# An antibody Fv against a response regulator

The binder covers a mostly helical surface where arginines and glutamines lie beside a hydrophobic patch of valine, tryptophan and leucine. The target is a response regulator with a CheY-like receiver domain and a winged-helix DNA-binding domain, though the sequence here may cover only one domain. All structures and binding outcomes below are computed predictions, not measurements.

Target: MATILIIDDSPTDVRVFTTLLERAGHQVVAVSSAEEGIERVRTDMPNLVIMDVIMPGMNGFQATRTLTRDPKTQNVPIVMITTKSMETDRVWGLRQGARAFITKPVNEKELLACINELLPSEK

Starting design: VH: EVQLQESGPGLVKPGGSLSLSCAASGFDFSKYWMSWVRQTPERGLEWVAYILRYFNIRYAPSTVKGRFTVSRDNAKNTLYLQMNSLTSEDTAVYYCAADKGLGTIAFDYWGQGTLVTVSS VL: DIQMTQSPASLSASVGDRVTITCRASENIDDYLAWYQQKPGKSPKLLVYNADSLYEGVPSRFSGSGSGTDFSLTISSLQPEDFATYYCQHSYGAKDTFGSGTKLEIK

In silico complex, binder last:
Amino acid sequence: MATILIIDDSPTDVRVFTTLLERAGHQVVAVSSAEEGIERVRTDMPNLVIMDVIMPGMNGFQATRTLTRDPKTQNVPIVMITTKSMETDRVWGLRQGARAFITKPVNEKELLACINELLPSEK
Amino acid sequence: EVQLQESGPGLVKPGGSLSLSCAASGFDFSKYWMSWVRQTPERGLEWVAYILRYFNIRYAPSTVKGRFTVSRDNAKNTLYLQMNSLTSEDTAVYYCAADKGLGTIAFDYWGQGTLVTVSS
Amino acid sequence: DIQMTQSPASLSASVGDRVTITCRASENIDDYLAWYQQKPGKSPKLLVYNADSLYEGVPSRFSGSGSGTDFSLTISSLQPEDFATYYCQHSYGAKDTFGSGTKLEIK
């Protein structure tokens, strides 16, 4: 069980991800802007962040860099999930410090496997 | 102490192939982006290829893409560069370099360099 | 592709001088810029990252500045060991591009 923060301005995507993650036994918090998401990470220190790239105002690349450059939050794993699918987009997201980059539409099995790999092991 | 050591110098005829290696020690190799950068007096420093720390994703500019392949073996703390279809334009000193990442995208550690000469 | 224009190509200066070298990008690269020092026969060494952050162990006489397209590296009081070639590098997007270098020579 982990606390997962979703930063995504799409109500449909938030509902889909929340449903998948709660069925897997995780606690989910969702916010609709990068600015709110950054403040929430600093306050709550979630176990993992799901980051949408395309958002009004600050985008997911900028938000990821902000969290990664801050020593307080840099160890919180960030999974980018986006409609962007070019190889250069993937490289750019990972250069910002994202631990994974997944293209929408998201397969449930792929998402859960990615999250389990990035969360602390109980072994 | 951090060390990056490229394989010894190479002399290759045009159209030939050469494989470079870079042995790393003194840091957690598996957590670093690893890069090859080459240098000539005429062209200065030129990025050749890098390989990411996660998922082994690699990228190279069009000038070498398809001819050069970067790879890594984290169990051996070793970075590799396979160079094929070499031309005289590939003659340079080749450095391996390490990038900590974390949004700072810069080369923290450099090897001493190894000369590759492509000549008849 | 984003072009990097580094100037001057060479510079003569005396110990104790204040020196500024510049790097200009053809497009906005925010602060994705680093500076390196290279002495003859040696590999490059990182001086400044994120445009203005001094790398650990680098003397405080070195400073970087700039954002967007215009960047500079300043050495406030040259020392004998500072005579070297200096390179900027952008890492915006998926590509790494180095400037052409500035050779700093003793006057």
């Amino acid at each position: 069980m982990a606390t997962i923060l979703i930063i995504d301005d799409s109500p449909t995507d938030v509902r889909v991800f929340t449903t998948l993650l709660e069925r897997a036994g995780h606690q989910v918090v969702a916010v609709s802007s990068a600015e709110e998401g950054i403040e929430r990470v600093r306050t709550d220190m979630p176990n993992l962040v799901i980051m949408d790239v395309i958002m009004p105002g600050m985008n997911g690349f900028q938000a990821t860099r902000t969290l990664t450059r801050d020593p307080k939050t840099q160890n919180v794993p960030i999974v980018m999930i986006t409609t962007k699918s070019m190889e250069t987009d993937r490289v750019w997201g990972l250069r910002q410090g994202a631990r994974a980059f997944i293209t929408k539409p998201v397969n449930e099995k792929e998402l859960l496997a990615c999250i389990n790999e990035l969360l602390p092991s109980e072994k | 102490e951090v060390q990056l050591q490229e394989s010894g110098p190479g002399l290759v005829k045009p159209g030939g192939s050469l494989s470079l290696s870079c042995a790393a020690s003194g840091f957690d190799f598996s957590k670093y982006w690893m890069s090859w950068v080459r240098q000539t007096p005429e062209r200065g420093l030129e990025w050749v290829a890098y390989i990411l720390r996660y998922f082994n994703i690699r990228y190279a500019p069009s000038t070498v893409k398809g001819r050069f392949t970067v790879s890594r073996d984290n169990a051996k703390n070793t970075l590799y560069l396979q160079m094929n279809s070499l031309t005289s334009e590939d003659t340079a000193v080749y450095y391996c370099a390490a990038d900590k990442g974390l949004g700072t995208i810069a080369f923290d550690y450099w090897g001493q360099g190894t000369l590759v000469t492509v000549s008849s | 592709d984003i072009q990097m224009t580094q100037s001057p190509a060479s510079l003569s200066a005396s110990v104790g001088d204040r020196v500024t070298i510049t790097c200009r990008a053809s497009e906005n690269i925010d602060d994705y810029l680093a500076w390196y020092q290279q002495k003859p026969g040696k590999s490059p060494k990182l001086l400044v990252y994120n445009a203005d952050s001094l790398y650990e162990g680098v003397p405080s006489r070195f400073s970087g500045s700039g954002s967007g397209t215009d960047f500079s590296l300043t050495i406030s009081s040259l020392q004998p060991e500072d005579f070297a070639t200096y390179y900027c590098q952008h890492s915006y997007g998926a590509k790494d591009t180095f400037g052409s270098g500035t050779k700093l020579e003793i006057k």

Numbering runs sequentially along each chain, and residues marked heavy or light belong to the binder. Initially, heavy Trp33, Tyr50 and Leu52 together cover target Val91, Leu94 and Arg95, while light Tyr32 and Tyr92 meet target Trp92. Light Asp31 forms salt bridges with target Arg65 and Arg69, and light Asp96 with target Arg95.

## 1. Heavy Tyr54 to Arg, light Ala94 to Pro, light Asp96 to Ile

This candidate scores below the starting design, which remains the current lead. Originally, heavy Tyr54 rests on target Arg99, light Ala94 meets target Thr88 and Val91, and light Asp96 pairs with target Arg95. The candidate cannot be placed reliably. Charge repulsion near target Arg99 and removal of the acid are plausible costs, but their effects cannot be separated.

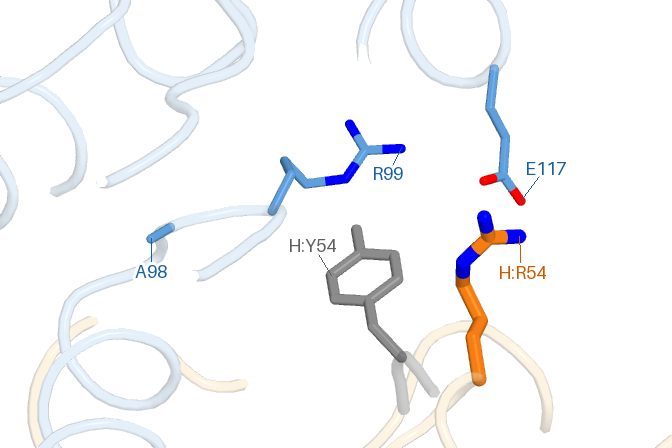
Heavy Tyr54 to Arg, overlaid on the earlier pose, with the old side chain gray, the new one orange, and target Ala98, Arg99 and Glu117 blue. Each close-up shows one of several predicted models, with close polar atoms joined by dashes; a bond that most other predictions lack is treated as absent in the text.

## 2. Heavy Tyr54 to Leu, heavy Ile57 to Ser, light Tyr92 to Arg

The calculation strongly disfavors these substitutions. The original side chains lie against target Arg99, Arg90 and Trp92, respectively, and no dependable arrangement emerges for their replacements. Losing aromatic surface while adding positive charge probably suits this arginine-rich face poorly.

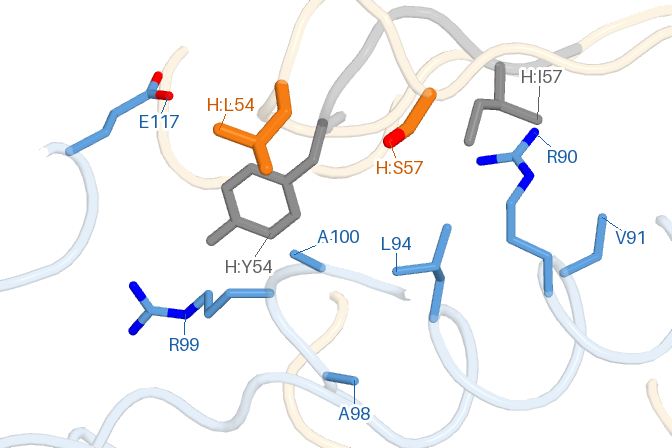
Heavy Tyr54 to Leu and Ile57 to Ser, near target Arg90, Val91, Leu94 and Arg99.

## 3. Heavy Ile105 to Asp

This substitution is predicted to stabilize the complex and is carried forward. In the third heavy-chain binding loop, isoleucine lay against target Arg95; aspartate instead hydrogen-bonds to target Gln96. An acid plausibly suits the neighboring arginines too.

Elsewhere, light Asn50 switches its hydrogen bond from target Arg65 to Arg69, and heavy Ile57 and Leu102 lose their packing against target Arg90 and Thr68, respectively.

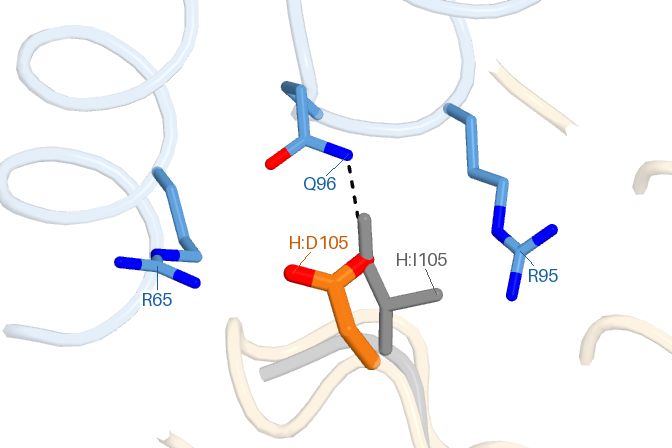
Heavy Ile105 to Asp, with the old binder overlaid on the new pose, beside target Arg65, Arg95 and Gln96.

## 4. Light Ser53 to Glu, light Lys95 to Ile

The pair scores level with the current lead and is not kept. Light Ser53 hydrogen-bonds to target Arg69, which glutamate only grazes. Light position 95 has no steady target contact with either side chain. Heavy Phe55 gains packing against target Leu94, without a net benefit.

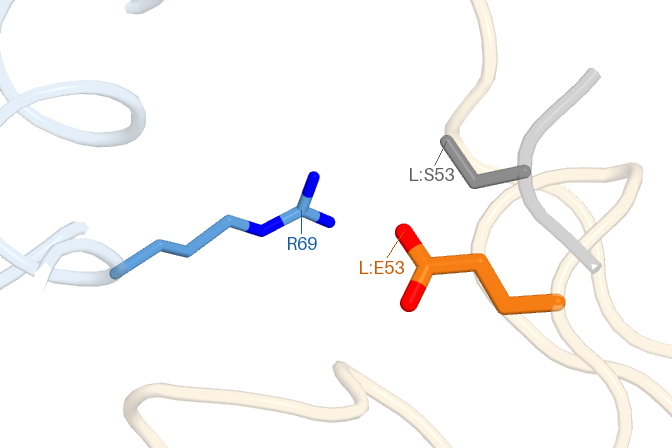
Light Ser53 to Glu beside target Arg69.

## 5. Light Tyr92 to Pro, light Gly93 to Pro

This candidate is a much poorer predicted binder. In the current lead, light Tyr92 lies against target Trp92 and light Gly93 brushes it; the new contacts are uncertain. The prolines remove an aromatic ring and restrict the backbone, and either change could disrupt the third light-chain loop.

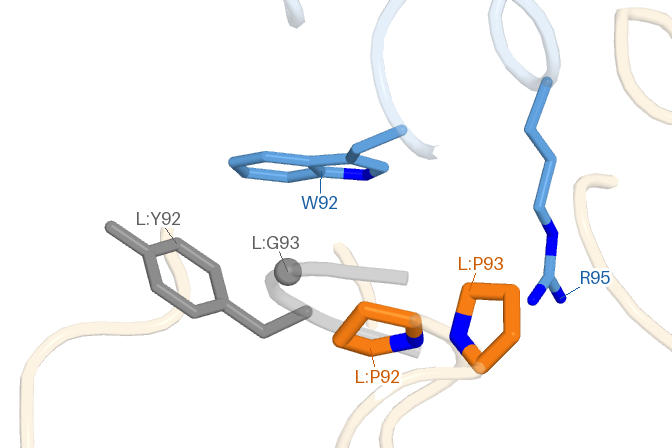
Light Tyr92 to Pro and Gly93 to Pro, overlaid on the earlier pose, with target Trp92 and Arg95.

## 6. Heavy Leu52 to Asn, heavy Leu102 to Met

Together these are predicted to destabilize the complex greatly, leaving no trustworthy pose. Heavy Leu52 sits against target Leu94 and Arg95, whereas heavy Leu102 only skims target Thr68, Arg69 and Gln74. A polar amide at the hydrophobic contact is the likelier problem, although neither substitution is tested alone.

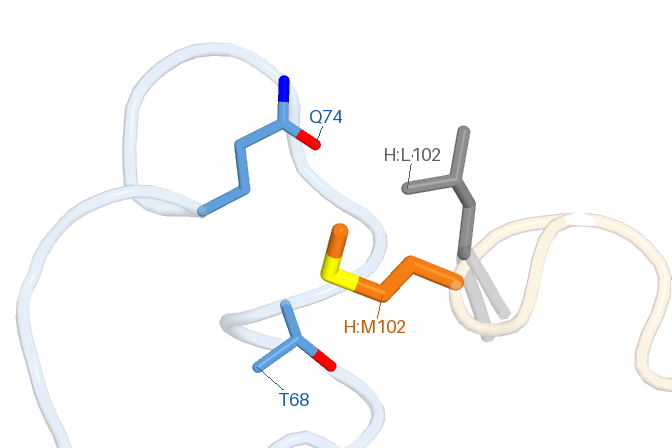
Heavy Leu102 to Met near target Thr68 and Gln74.

## 7. Light Ser53 to Glu

Alone, this substitution is neither favored nor disfavored, so the current lead stands. Serine's hydrogen bond to target Arg69 again gives way to a glancing contact. Placing an acid near an arginine does not guarantee a salt bridge.

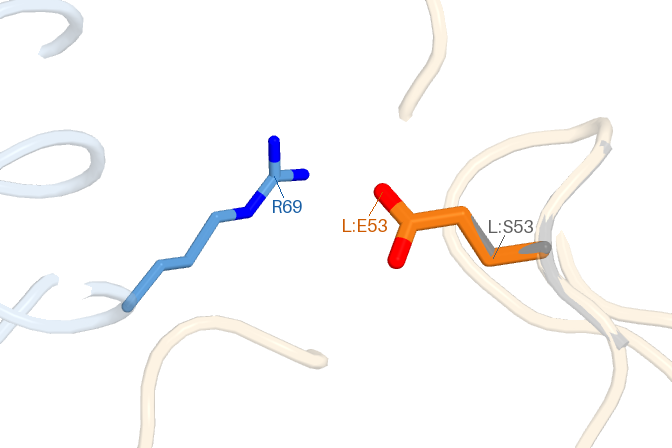
Light Ser53 to Glu and target Arg69, with the old binder overlaid on the new pose.

## 8. Light Gly93 to Asn

The candidate scores about the same as the current lead and is set aside. Both residues make only marginal contact with target Trp92, which may explain the tolerance. Heavy Tyr54 gains a hydrogen bond to target Arg99, and light Asn50 shifts its own from target Arg69 back to Arg65.

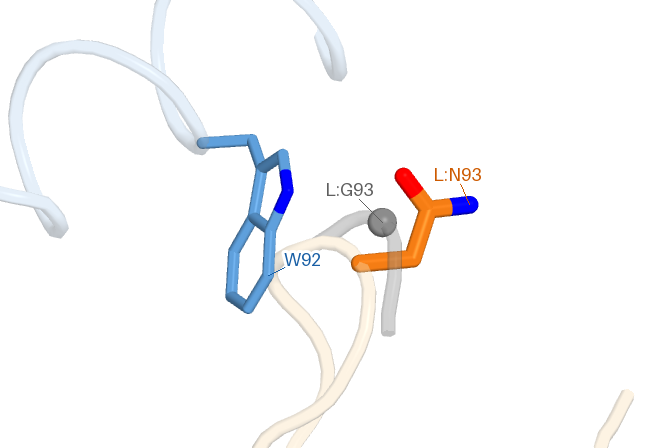
Light Gly93 to Asn beside target Trp92.

## 9. Heavy Leu52 to Asn, heavy Asp105 to Thr

This pair scores far below the current lead, and its placement is unresolved. It replaces both the leucine against target Leu94 and Arg95 and the acid bonded to target Gln96. Heavy Leu52 to Asn again accompanies a large drop, suggesting that the leucine matters, though losing the acid may contribute.

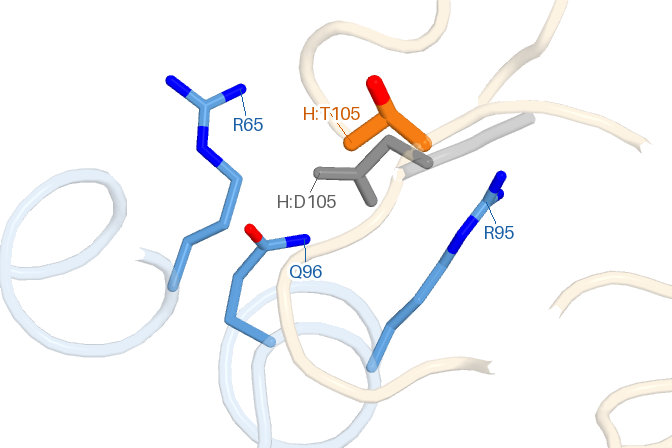
Heavy Asp105 to Thr, overlaid on the earlier pose, with target Arg65, Arg95 and Gln96.

## 10. Heavy Trp33 to His, heavy Ile57 to Thr

The result is a better predicted binder and becomes the current lead. Heavy Trp33 pressed against target Arg95, which the smaller histidine scarcely reaches. Heavy Ile57 only brushed target Val91 and Leu94, whereas threonine settles against that leucine.

Heavy Asp99 gains a salt bridge with target Arg95, while light Asn50 loses its hydrogen bond to target Arg69. The smaller ring may make room for the new charge pair, but neither substitution can be credited alone.

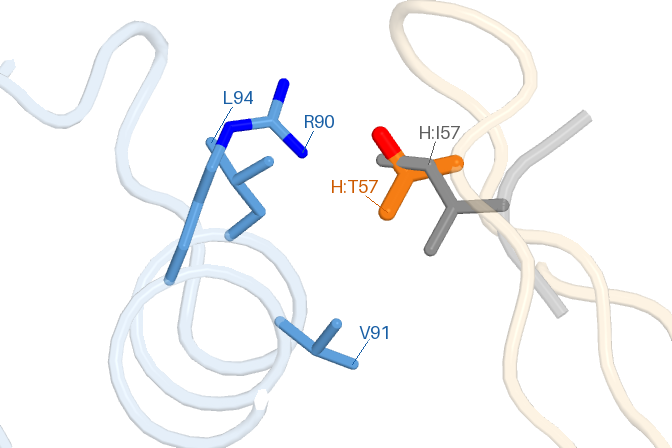
Heavy Ile57 to Thr near target Arg90, Val91 and Leu94.

## 11. Heavy Arg58 to Lys, heavy Thr104 to Arg, light Lys95 to Ile

The calculation favors this candidate, and all three substitutions are carried forward. Their own contacts do not explain why: heavy position 58 grazes target Glu87 before and after, now also brushing target Val91, and the other two make no steady contact in either form.

The benefit may be indirect. Target Arg69 gains a salt bridge with light Asp31 and hydrogen bonds with light Asn50 and the backbone of heavy Gly103.

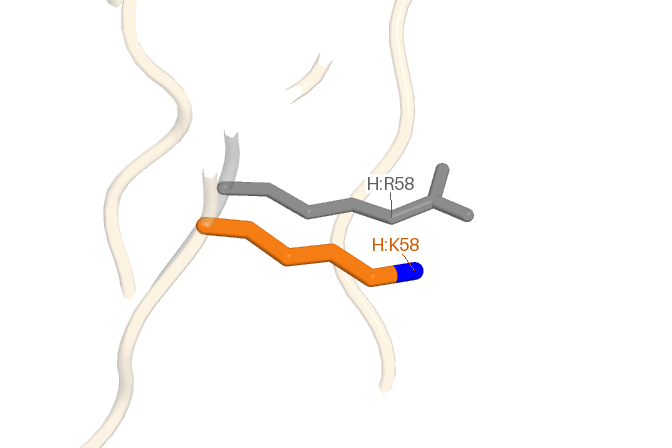
Heavy Arg58 to Lys, with no target residue close enough to be drawn.

## 12. Heavy Leu102 to Ala, heavy Gly103 to Pro, light Asp96 to Glu

These substitutions are predicted to destabilize the complex severely. Alanine trades leucine's faint contacts for packing against target Gln96. Proline rests on target Arg69 without glycine's backbone hydrogen bond, and glutamate keeps the salt bridge to target Arg95.

However, heavy Asp99 and Asp105 both lose their salt bridges to that same Arg95, and heavy Asp105 loses its bond to target Gln96. New light-chain hydrogen bonds to target Arg65 and Arg95 apparently cannot compensate.

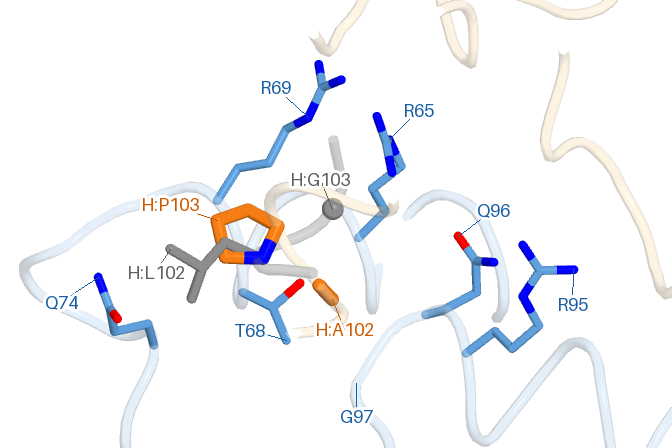
Heavy Leu102 to Ala and Gly103 to Pro, near target Thr68, Arg69, Arg95 and Gln96.

## 13. Heavy Thr57 to Val, heavy Asp105 to Ile, light Asp96 to Ile

This candidate scores far below the current lead and has no reliable pose. In the lead, heavy Thr57 hydrogen-bonds to target Arg90, heavy Asp105 pairs with target Arg65 and Arg95, and light Asp96 also pairs with target Arg95. Hydrocarbon side chains can make none of these bonds, which probably explains the loss.

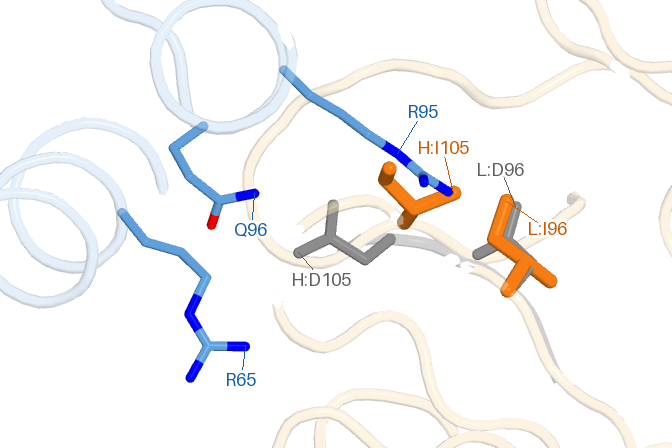
Heavy Asp105 to Ile and light Asp96 to Ile, overlaid on the earlier pose, with target Arg65, Arg95 and Gln96.

## 14. Heavy Phe55 to Gly

Predicted binding is essentially unchanged, and the substitution is not kept. Phenylalanine only skims target Arg99, and glycine makes no steady contact, so the ring appears dispensable. Nearby contacts reshuffle: heavy Leu52 and Tyr54 gain packing, heavy Asn56 hydrogen-bonds to target Glu87, and heavy Thr57 and Tyr59 lose packing contacts.

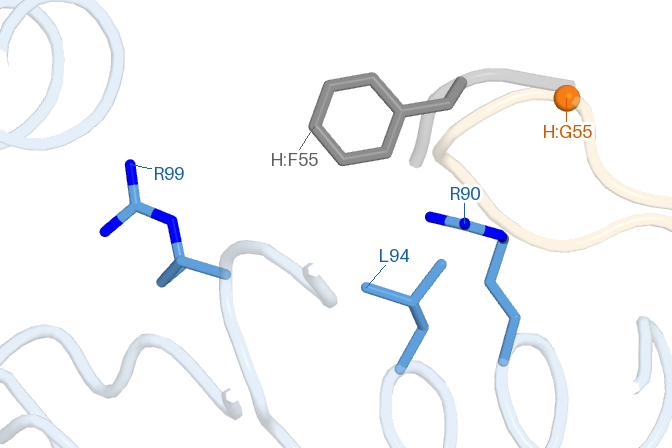
Heavy Phe55 to Gly near target Arg90, Leu94 and Arg99.

## What the target wants from a binder

Candidate 11 is the best overall, scoring far above the start, with a moderately confident predicted interface. It carries heavy Trp33 to His, Ile57 to Thr, Arg58 to Lys, Thr104 to Arg and Ile105 to Asp, plus light Lys95 to Ile.

Final design: VH: EVQLQESGPGLVKPGGSLSLSCAASGFDFSKYHMSWVRQTPERGLEWVAYILRYFNTKYAPSTVKGRFTVSRDNAKNTLYLQMNSLTSEDTAVYYCAADKGLGRDAFDYWGQGTLVTVSS VL: DIQMTQSPASLSASVGDRVTITCRASENIDDYLAWYQQKPGKSPKLLVYNADSLYEGVPSRFSGSGSGTDFSLTISSLQPEDFATYYCQHSYGAIDTFGSGTKLEIK

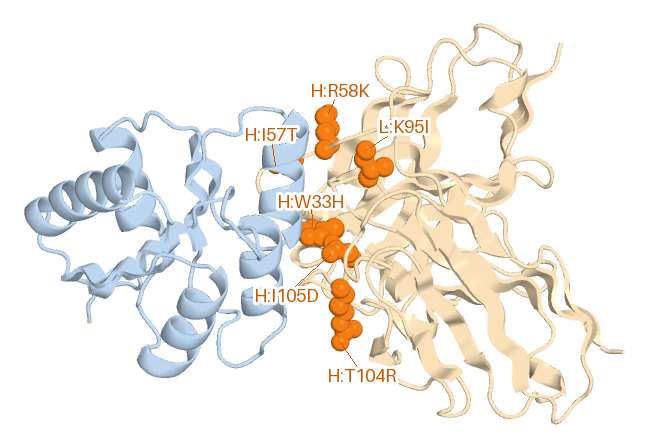
The final complex, with the target pale blue, the binder pale orange and side chains that differ from the start as orange spheres.

The predictions favor well-placed aspartates facing the target's arginines. Heavy Asp99, heavy Asp105 and light Asp96 converge on target Arg95, while light Asp31 pairs with target Arg65 and Arg69. Only heavy Asp105 shows its benefit as a single substitution. Small hydrogen-bonding partners complete the network: heavy Thr57 at target Arg90, and light Asn50 and the heavy Gly103 backbone at target Arg69.

Over target Val91, Trp92 and Leu94, the favored design keeps aromatic or nonpolar side chains: heavy Tyr50, Leu52 and Tyr59, and light Tyr32, Tyr92 and Ala94. Heavy position 55 and light positions 53 and 93 tolerate the single substitutions tried.

The warnings all come from combined substitutions, so individual blame is uncertain. The predictions disfavor removing or lengthening the acids around target Arg95, making heavy Leu52 polar, replacing contacting tyrosines, and putting proline into the third binding loop of either chain.